# A nanobody on mini-ribonuclease 3: reading the interface residue by residue

## The starting design and how it sits

The target is mini-ribonuclease 3 from Bacillota, a bacterial enzyme that helps mature ribosomal RNA; the chain used here may be only one domain of it. The binder is a nanobody, a single antibody domain that reaches its target through three loops (CDR1, CDR2 and CDR3) and, here, part of its framework. Both the structures and the binding outcomes below were computed, and none of them is a laboratory result.

Target sequence: MQKQEVLKIHPVTLAFVGDAVYSLYVREKLVKAGEDKPGVYQKAASAAVSARGQNELLKKIEPLFTEEEAEIFRRARNSRKNSKAKNATAAEYNRSTGVEAVVGYLYLTENFPRIEEILSFADISPEKTREEIAKIKEFKP

Starting nanobody sequence: QVQLQESGGGLVQAGGSLRLSCAASGSLSDFKRVGWYRQAPGKQREFVAISTADDTNYAGSVKGRFTISRDNAKNTVYLQMNSLEPEDTAVYYCNVLLKTKEYWGQGTQVTVSA

The two are predicted to dock like this:
Amino acid sequence: MQKQEVLKIHPVTLAFVGDAVYSLYVREKLVKAGEDKPGVYQKAASAAVSARGQNELLKKIEPLFTEEEAEIFRRARNSRKNSKAKNATAAEYNRSTGVEAVVGYLYLTENFPRIEEILSFADISPEKTREEIAKIKEFKP
Amino acid sequence: QVQLQESGGGLVQAGGSLRLSCAASGSLSDFKRVGWYRQAPGKQREFVAISTADDTNYAGSVKGRFTISRDNAKNTVYLQMNSLEPEDTAVYYCNVLLKTKEYWGQGTQVTVSA
Repeated sequence: MQKQEVLKIHPVTLAFVGDAVYSLYVREKLVKAGEDKPGVYQKAASAAVSARGQNELLKKIEPLFTEEEAEIFRRARNSRKNSKAKNATAAEYNRSTGVEAVVGYLYLTENFPRIEEILSFADISPEKTREEIAKIKEFKP
Repeated sequence: QVQLQESGGGLVQAGGSLRLSCAASGSLSDFKRVGWYRQAPGKQREFVAISTADDTNYAGSVKGRFTISRDNAKNTVYLQMNSLEPEDTAVYYCNVLLKTKEYWGQGTQVTVSA
């Protein structure tokens, strides 16, 4: 789509697209990292696309946004109408909407190299998921 | 305004090495990120490597073979390319981010023959 067409799309609708794109790139990276059980892939993907996982990515990439990306991020973060600004979980959710809107914008404008660059900062590892599972098993009633 | 000039491209046989340079008109310490991208004929431009203050990241297709580095004294960014393959044939572009503005070089051709 043309840049000026995409900029007219509601920021939450951009995030709707970006959610799918983000998840696809995460799943591709997991499969390329090596063979594992489907349950490990599922848990690793869920962790990476969660509000917490996306906020970890944002710590690294938010200072690196271009002017246009920063504006899209701000609009999407601010366009959620819920009362989430009243607690920390709401703030994380709104910031996740922001990064997904940036990814959606980049996808619809066909800037796939920038999406890959951004997601190169994501910590996506089946090994980390296996470690988290092992930590849970260390606690036995 | 930042001016970027890439150099070091050329023709090399598969398995060979090249080192690309990107001379910047500004101070490298002012850039939030520096990076390399490439575009093969008939393909979309793709991410290759990026360097920030805290991180260095690579595209999966070049990881382990390519290394991005900086020389702040010379205001120059490098891309060391080892174990080159015909699929690495492309125009390579330098890119920097100053504050929120991106700047691009004009590119240097890399051709890897079988």

Residues are numbered sequentially along each chain, so the nanobody numbers are not those of a standard antibody scheme.

The nanobody lay across two stretches of the target. One runs from Lys60 to Ala70 and mixes charged residues with the nonpolar Leu64 and Phe65. The other, from Glu110 to Phe121, is rich in acidic side chains but also offers Pro113 and Phe121.

In CDR1, binder Arg33 formed a salt bridge with target Glu117, although target Arg114, of like charge, was close by. Binder Lys32 hydrogen-bonded to the backbone of Pro63. In CDR2, Ile50 and Thr52 lay against Phe121, Asp55 paired with Lys60, and Asn57 hydrogen-bonded to Ser120. In CDR3, Leu97 covered Leu64 and Thr66, while Thr100 and Glu102 sat near Thr66. Framework residues Tyr37, Gln44, Arg45 and Phe47 filled in along the second stretch.

## The CDR2 patch facing Leu64, Ser120 and Phe121

Round 1 introduced Thr52Asn/Asn57Tyr, two substitutions in CDR2. The variant was predicted to leave this binder far less able to bind the target, so the parent sequence stayed as it was. Thr52 had touched Leu64 and Phe121, and Asn57 had bonded to Ser120; no reliable placement emerged for either replacement. Asparagine is more polar than threonine and may suit those two nonpolar neighbors less well, but the pair was tested together and the blame cannot be divided.

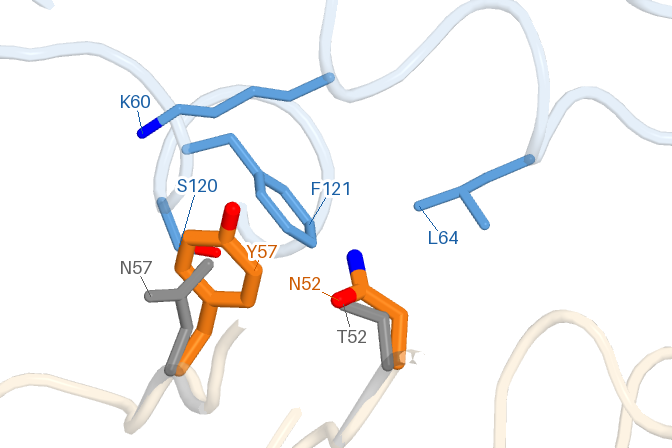
Close-up of Thr52Asn/Asn57Tyr laid onto the earlier design's pose, with the old side chains in gray, the new ones in orange and target residues Lys60, Leu64, Ser120 and Phe121 in blue. Throughout, dashed lines are the polar contacts of just the one model drawn; a bond that most other predictions lack is treated as absent in the text.

Round 2 paired Asp55Ser in CDR2 with Leu97Tyr in CDR3. In this variant, the bond with the target was predicted to be weaker than in the parent sequence, which was retained. Asp55 had formed a salt bridge with Lys60, whereas Ser55 kept only a marginal contact with Phe121. Tyr97 still touched Thr66 but no longer Leu64, and Glu102 lost its contact with Thr66. The missing negative charge opposite Lys60 is a likely contributor, though Tyr97 may share the responsibility.

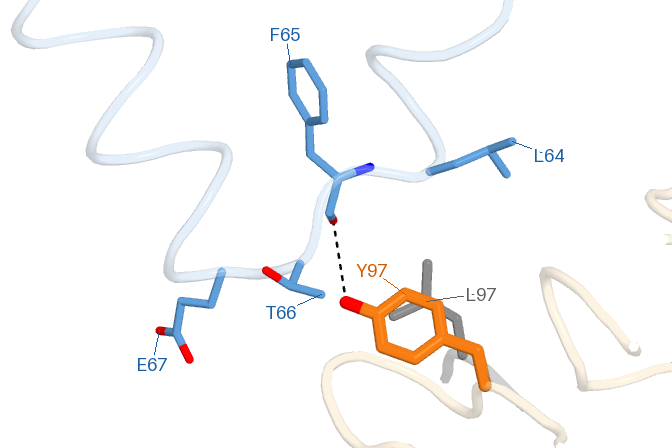
Close-up of Leu97Tyr, with target residues Leu64, Phe65, Thr66 and Glu67.

Round 3 returned to CDR2 with Thr52Val/Asn57Gly. The binding call, again a prediction, was far weaker relative to the parent sequence, and neither substitution was kept. The new residues could not be placed with any certainty against Leu64, Ser120 and Phe121. Glycine has no side chain to replace the Asn57 bond to Ser120, which may be part of the cost; the contribution of Val52 remains unknown.

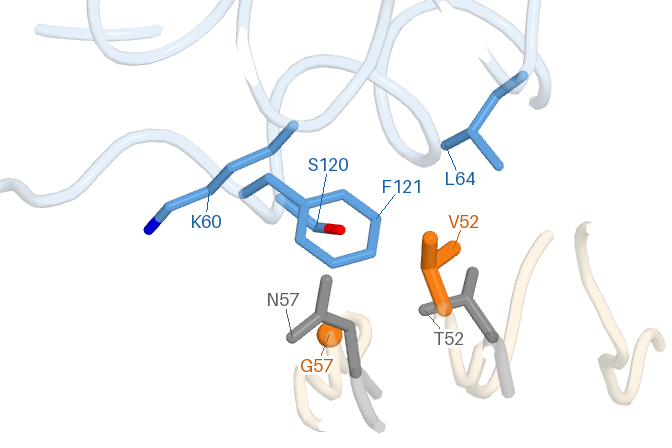
Close-up of Thr52Val/Asn57Gly, with target residues Lys60, Leu64, Ser120 and Phe121.

## Arg33 and the CDR3 contacts with the first stretch

Round 4 combined Arg33Pro in CDR1 with Leu97Thr in CDR3. The variant was expected to be far less able to bind the target, and the parent sequence stood. Before the change, Arg33 paired with Glu117 and Leu97 rested on Leu64 and Thr66; afterward, neither position had a trustworthy set of contacts. Proline cannot supply the positive charge that faced Glu117, a plausible reason for the loss, although Thr97 changed at the same time.

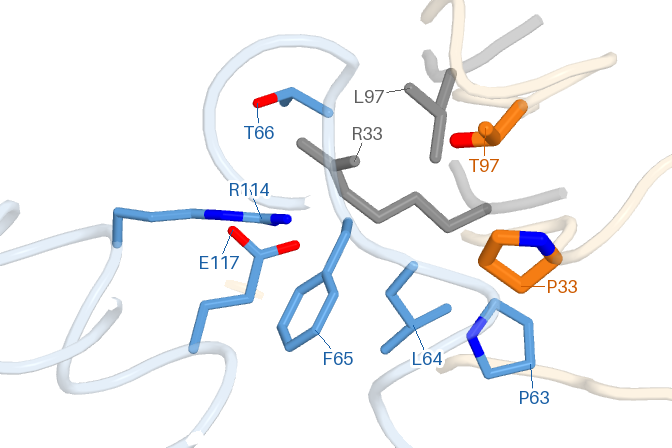
Close-up of Arg33Pro/Leu97Thr, with target residues Pro63, Leu64, Phe65, Thr66, Arg114 and Glu117.

Round 5 placed Leu97Gln/Thr100Arg in CDR3. In this variant, the bond with the target was predicted to be stronger than in the parent sequence, and both substitutions were carried forward. The Gln97 side chain hydrogen-bonded to the backbone of Leu64 and Phe65 while still touching Leu64. Arg100 kept the backbone-to-backbone bond with Glu67, added a side-chain bond to the backbone of Phe65, and extended its contacts to Ala70. The longer, polar side chains probably helped by reaching more of this stretch, but the round does not separate them.

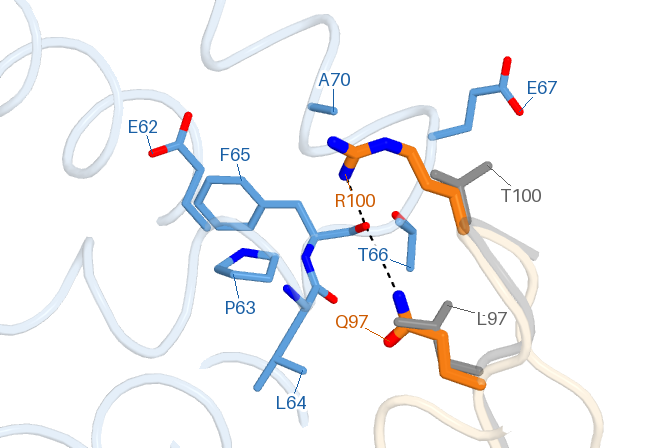
Close-up of Leu97Gln/Thr100Arg, with target residues Glu62, Pro63, Leu64, Phe65, Thr66, Glu67 and Ala70.

Round 6 tested Arg33Tyr/Gln97Lys on that new parent. The binding call was far weaker relative to the parent sequence, by prediction, and the variant was dropped. Tyr33 turned to Pro63, Leu64 and Phe121 and bonded to the backbone of Lys60, but the salt bridge with Glu117 was gone. Lys97 kept its contact with Leu64 and lost the bonds Gln97 had made. Elsewhere, Lys32 let go of Pro63 and Thr52 lost both of its neighbors, while the backbone of binder Gly60 gained a bond to Glu116. The new contacts apparently did not make up for the lost charge pairing at Glu117.

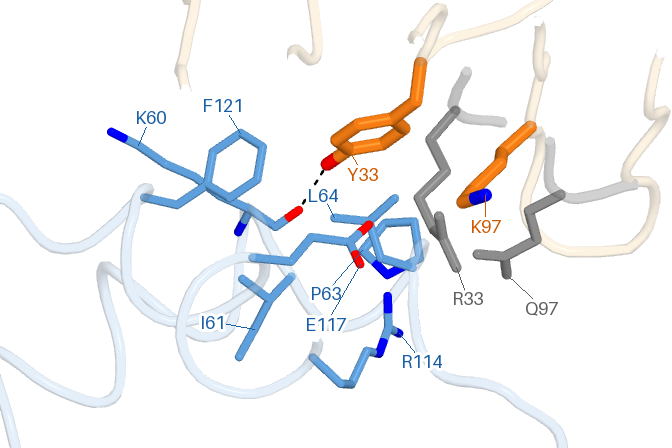
Close-up of Arg33Tyr/Gln97Lys, with target residues Lys60, Ile61, Pro63, Leu64, Arg114, Glu117 and Phe121.

## CDR2 and CDR3 changed together

Round 7 brought in Thr52Pro, Asn57Pro and Arg100Ser. The variant was thought, on prediction alone, to be far less able to bind the target, and the parent sequence was unchanged. Thr52 had touched Leu64 and Phe121, Asn57 had bonded to Ser120, and Arg100 had gripped the Phe65 backbone; none of the replacements was placed dependably. Serine is too short to reproduce arginine's reach, which may matter here, but two prolines entered CDR2 in the same step.

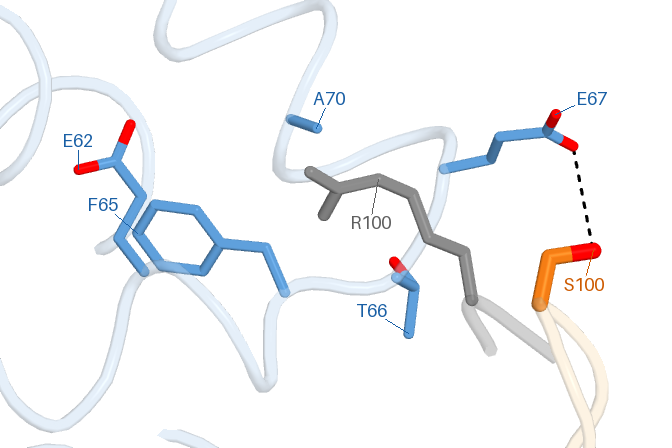
Close-up of Arg100Ser, with target residues Glu62, Phe65, Thr66, Glu67 and Ala70.

Round 8 joined Arg33Gln in CDR1 to Asp55Glu and Asn57Tyr in CDR2. In this variant, the bond with the target was predicted to be far weaker than in the parent sequence, which was kept. The contacts at all three positions became uncertain. Gln33 is uncharged and cannot form a salt bridge with Glu117, a reasonable partial explanation. Glu55 retains the negative charge that faced Lys60, so this result says little against it.

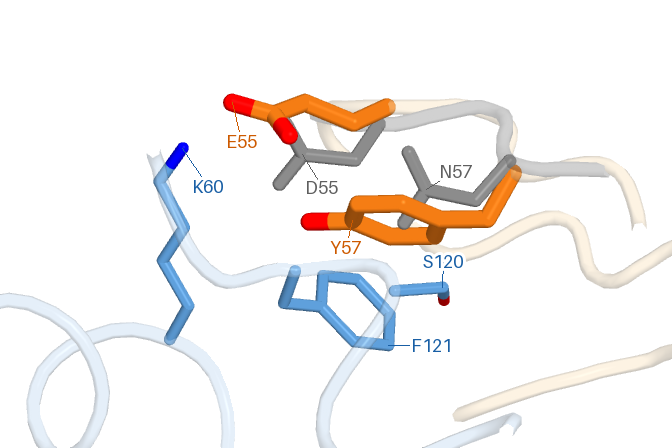
Close-up of Asp55Glu/Asn57Tyr laid onto the earlier design's pose, with target residues Lys60, Ser120 and Phe121.

Round 9 carried Ile50Leu, Asn57Arg and Arg100Pro. The predicted binding call was far weaker relative to the parent sequence, and nothing was carried over. Leu50 still lay against Glu117 and Phe121. Arg57 bonded to the backbone of Ser120 and formed a salt bridge with Asp123, yet it also brought a positive charge close to Lys60. Pro100 kept only its contact with Glu67, and both Thr52 and Glu102 lost contacts. The shrunken footprint at position 100 is one likely cause among several.

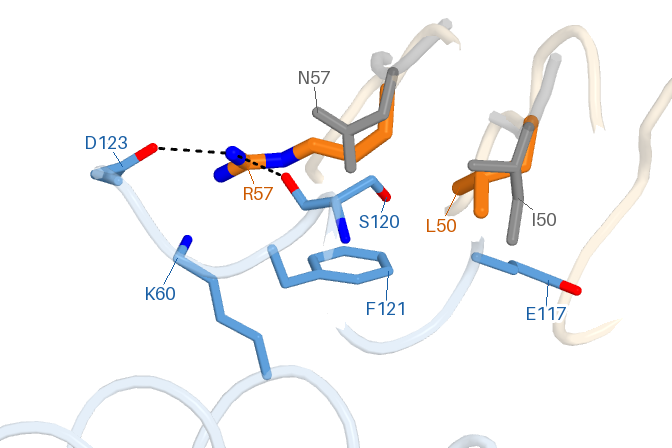
Close-up of Ile50Leu/Asn57Arg, with target residues Lys60, Glu117, Ser120, Phe121 and Asp123.

Round 10 combined Ile50Trp/Thr52Leu in CDR2 with Arg100Thr in CDR3. The variant was predicted to leave the binder far less able to bind the target, and the parent sequence remained. Ile50 had touched Glu117 and Phe121, and Thr52 had touched Leu64 and Phe121, but the new arrangement could not be resolved. Tryptophan is much larger than isoleucine and may not fit there. Thr100 merely restored the starting residue, though it gave up arginine's added contacts.

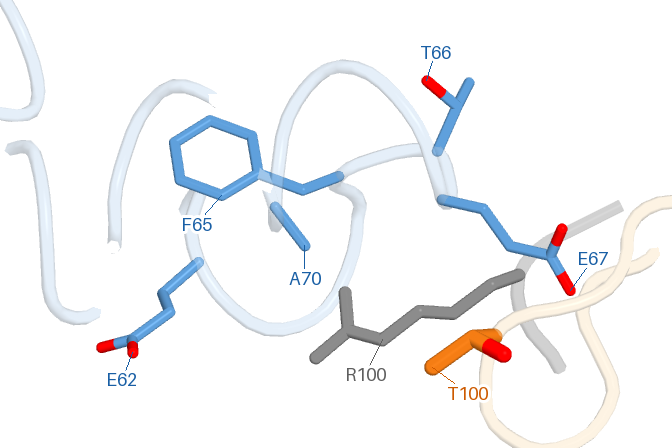
Close-up of Arg100Thr, with target residues Glu62, Phe65, Thr66, Glu67 and Ala70.

Round 11 tried Asp55His, Asn57Met and Gln97Glu. In this variant, the bond with the target was predicted to be far weaker than in the parent sequence, so all three were set aside. The model left their contacts unclear. Histidine lacks the negative charge that Asp55 had presented to Lys60, which could account for some of the loss; Met57 and Glu97 cannot be judged separately.

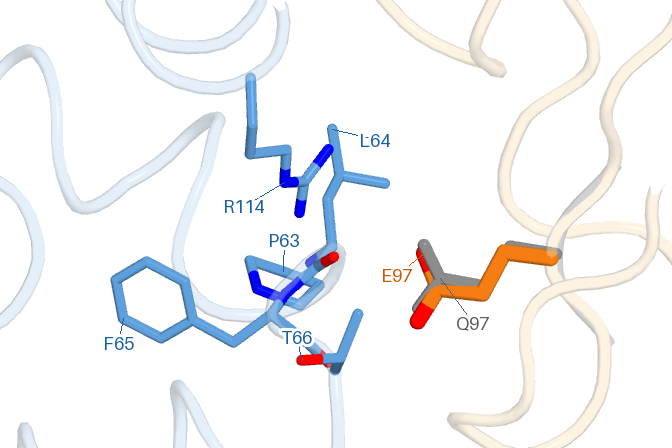
Close-up of Gln97Glu laid onto the earlier design's pose, with target residues Pro63, Leu64, Phe65, Thr66 and Arg114.

## Charged side chains around Lys60, Arg114 and Glu117

Round 12 made Leu28Ile and Arg33Lys in CDR1 and Asp55Glu in CDR2. The binding call improved relative to the parent sequence, again by prediction, and all three substitutions were carried forward. Position 28 had no steady target contact before or after. Lys33 kept the salt bridge with Glu117, and Glu55 kept the one with Lys60. Glu102 gained a salt bridge with Arg114 but came close to the like-charged Glu117, while Asn57, Gln97 and Arg100 each lost a hydrogen bond. Both exchanges preserved charge, which fits their being tolerated, but the contacts do not clearly explain the gain.

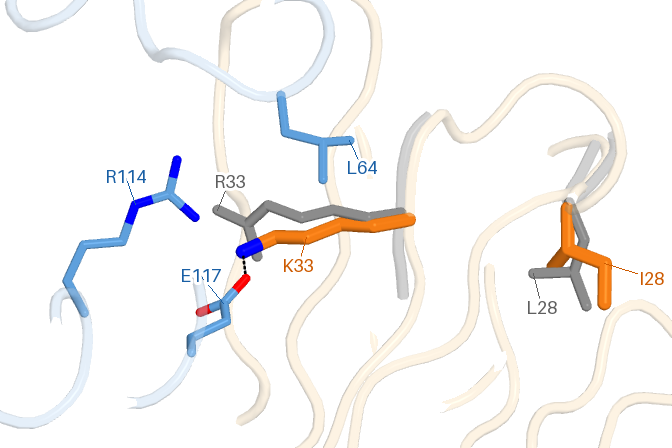
Close-up of Leu28Ile/Arg33Lys, with target residues Leu64, Arg114 and Glu117.

Round 13 tested Arg100Ser/Glu102Ile in CDR3. The variant was expected to be far less able to bind the target, and the parent sequence held. Arg100 had bonded to the backbone of Glu62 and Phe65, and Glu102 had paired with Arg114; the replacements had no dependable contacts. The loss of arginine's long, polar side chain is a plausible factor, with Ile102 an unseparated second one.

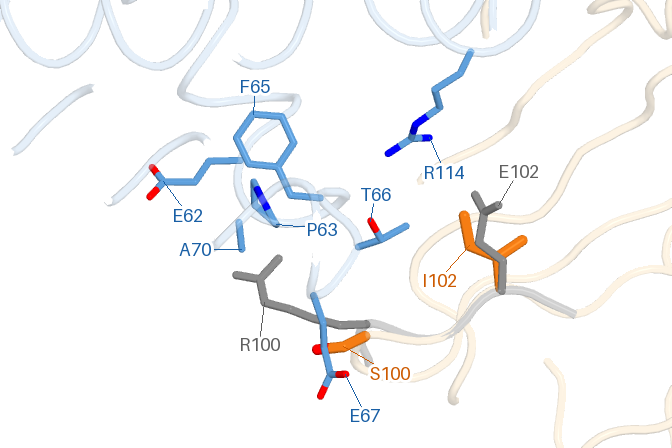
Close-up of Arg100Ser/Glu102Ile laid onto the earlier design's pose, with target residues Glu62, Pro63, Phe65, Thr66, Glu67, Ala70 and Arg114.

Round 14 made Gln97Leu/Glu102Gln, also in CDR3. In this variant, the bond with the target was predicted to be stronger than in the parent sequence, and both substitutions were adopted. Leu97, the starting residue, kept contact with Leu64 without Gln97's bond to its backbone. Gln102 still touched Thr66 but gave up the salt bridge with Arg114 and, with it, the nearby repulsion from Glu117. Arg100 regained its backbone-to-backbone bond with Glu67. Relief of that repulsion may have helped, though Leu97 could equally have contributed.

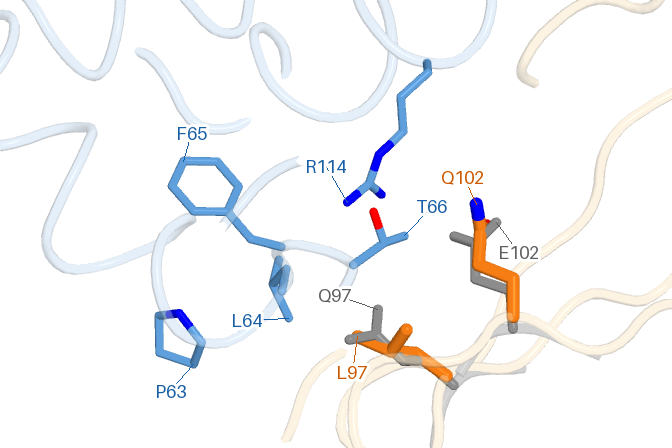
Close-up of Gln97Leu/Glu102Gln, with target residues Pro63, Leu64, Phe65, Thr66 and Arg114.

## Back to the CDR2 floor and the CDR3 grip

Round 15 made Ile50Leu/Thr52Ile in CDR2. The predicted binding call was far weaker relative to the parent sequence, which was retained. Both new residues kept their predecessors' neighbors, Asn57 regained bonds to Ser120, and Gln44 touched Phe112; only Glu55 lost its contact with Phe121. These contacts do not explain so large a drop.

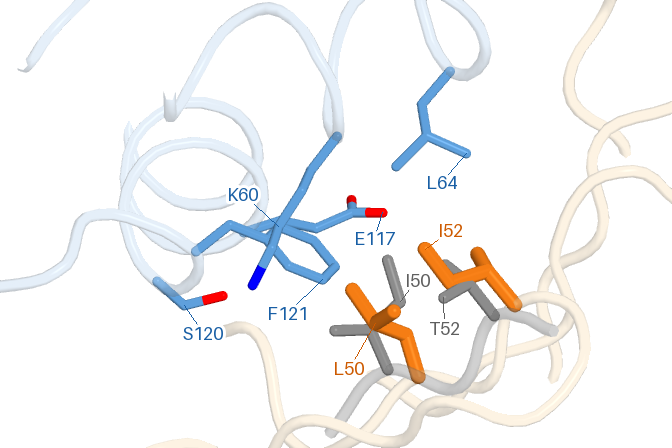
Close-up of Ile50Leu/Thr52Ile, with target residues Lys60, Leu64, Glu117, Ser120 and Phe121.

Round 16 put Leu97Glu/Arg100Gly into CDR3. The variant was predicted to leave the binder far less able to bind the target, and the parent sequence stayed. Leu97 had covered Leu64, and Arg100 had held the backbone of Glu62 and Phe65; neither replacement settled into a reliable arrangement. Glycine has no side chain with which to replace those bonds, a likely part of the loss, while Glu97 also set a charge beside a nonpolar residue.

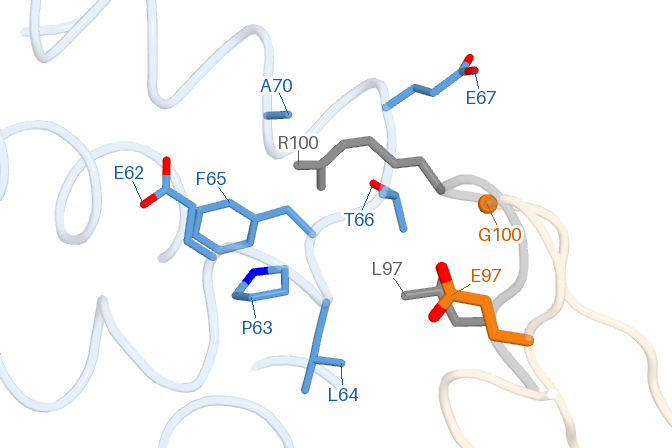
Close-up of Leu97Glu/Arg100Gly, with target residues Glu62, Pro63, Leu64, Phe65, Thr66, Glu67 and Ala70.

The best design overall was therefore the one from round 14, predicted to bind far better than the starting nanobody. It differs from the start by Leu28Ile, Arg33Lys, Asp55Glu, Thr100Arg and Glu102Gln.

Final nanobody sequence: QVQLQESGGGLVQAGGSLRLSCAASGSISDFKKVGWYRQAPGKQREFVAISTADETNYAGSVKGRFTISRDNAKNTVYLQMNSLEPEDTAVYYCNVLLKRKQYWGQGTQVTVSA

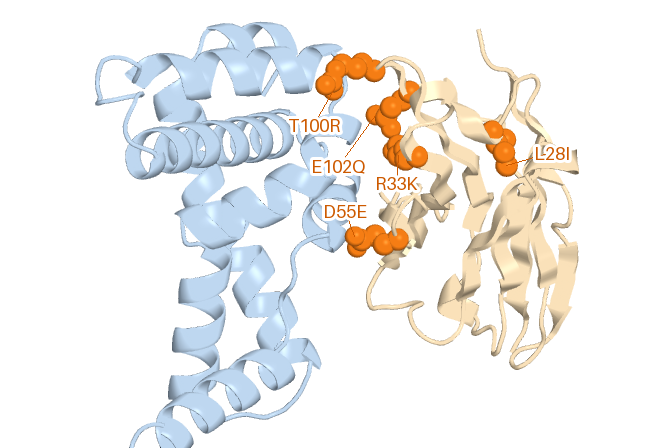
The whole final complex, with the target in pale blue, the binder in pale orange and the side chains that differ from the start as orange spheres.

## What this target wants from a binder

The predictions favor a positive charge at binder position 33, facing Glu117. Arginine and lysine both served, while proline, tyrosine and glutamine appeared only in variants that fell far behind, always with other changes. At position 55 they favor a negative charge opposite Lys60: aspartate and glutamate both made that salt bridge in successful designs, and serine and histidine came with losses.

In CDR3, position 100 appears to favor arginine, whose side chain can hold the backbone of the first stretch. Threonine was workable in the starting design, but serine, proline and glycine accompanied large losses. Position 97 accepted leucine or glutamine beside Leu64; glutamate and lysine there are best avoided, with the caution that neither was tested alone. At position 102, glutamine looks preferable to glutamate near Glu117, though its gain was shared with Leu97.

The CDR2 residues Ile50, Thr52 and Asn57 are best left alone. Every variant that altered them was predicted to be far worse, whether the new side chain was larger, smaller, more polar or less so. Because those changes always came in combination, and some kept their contacts, the reason remains open. Changing one of these positions at a time would be the clearest way to learn which of them truly matters.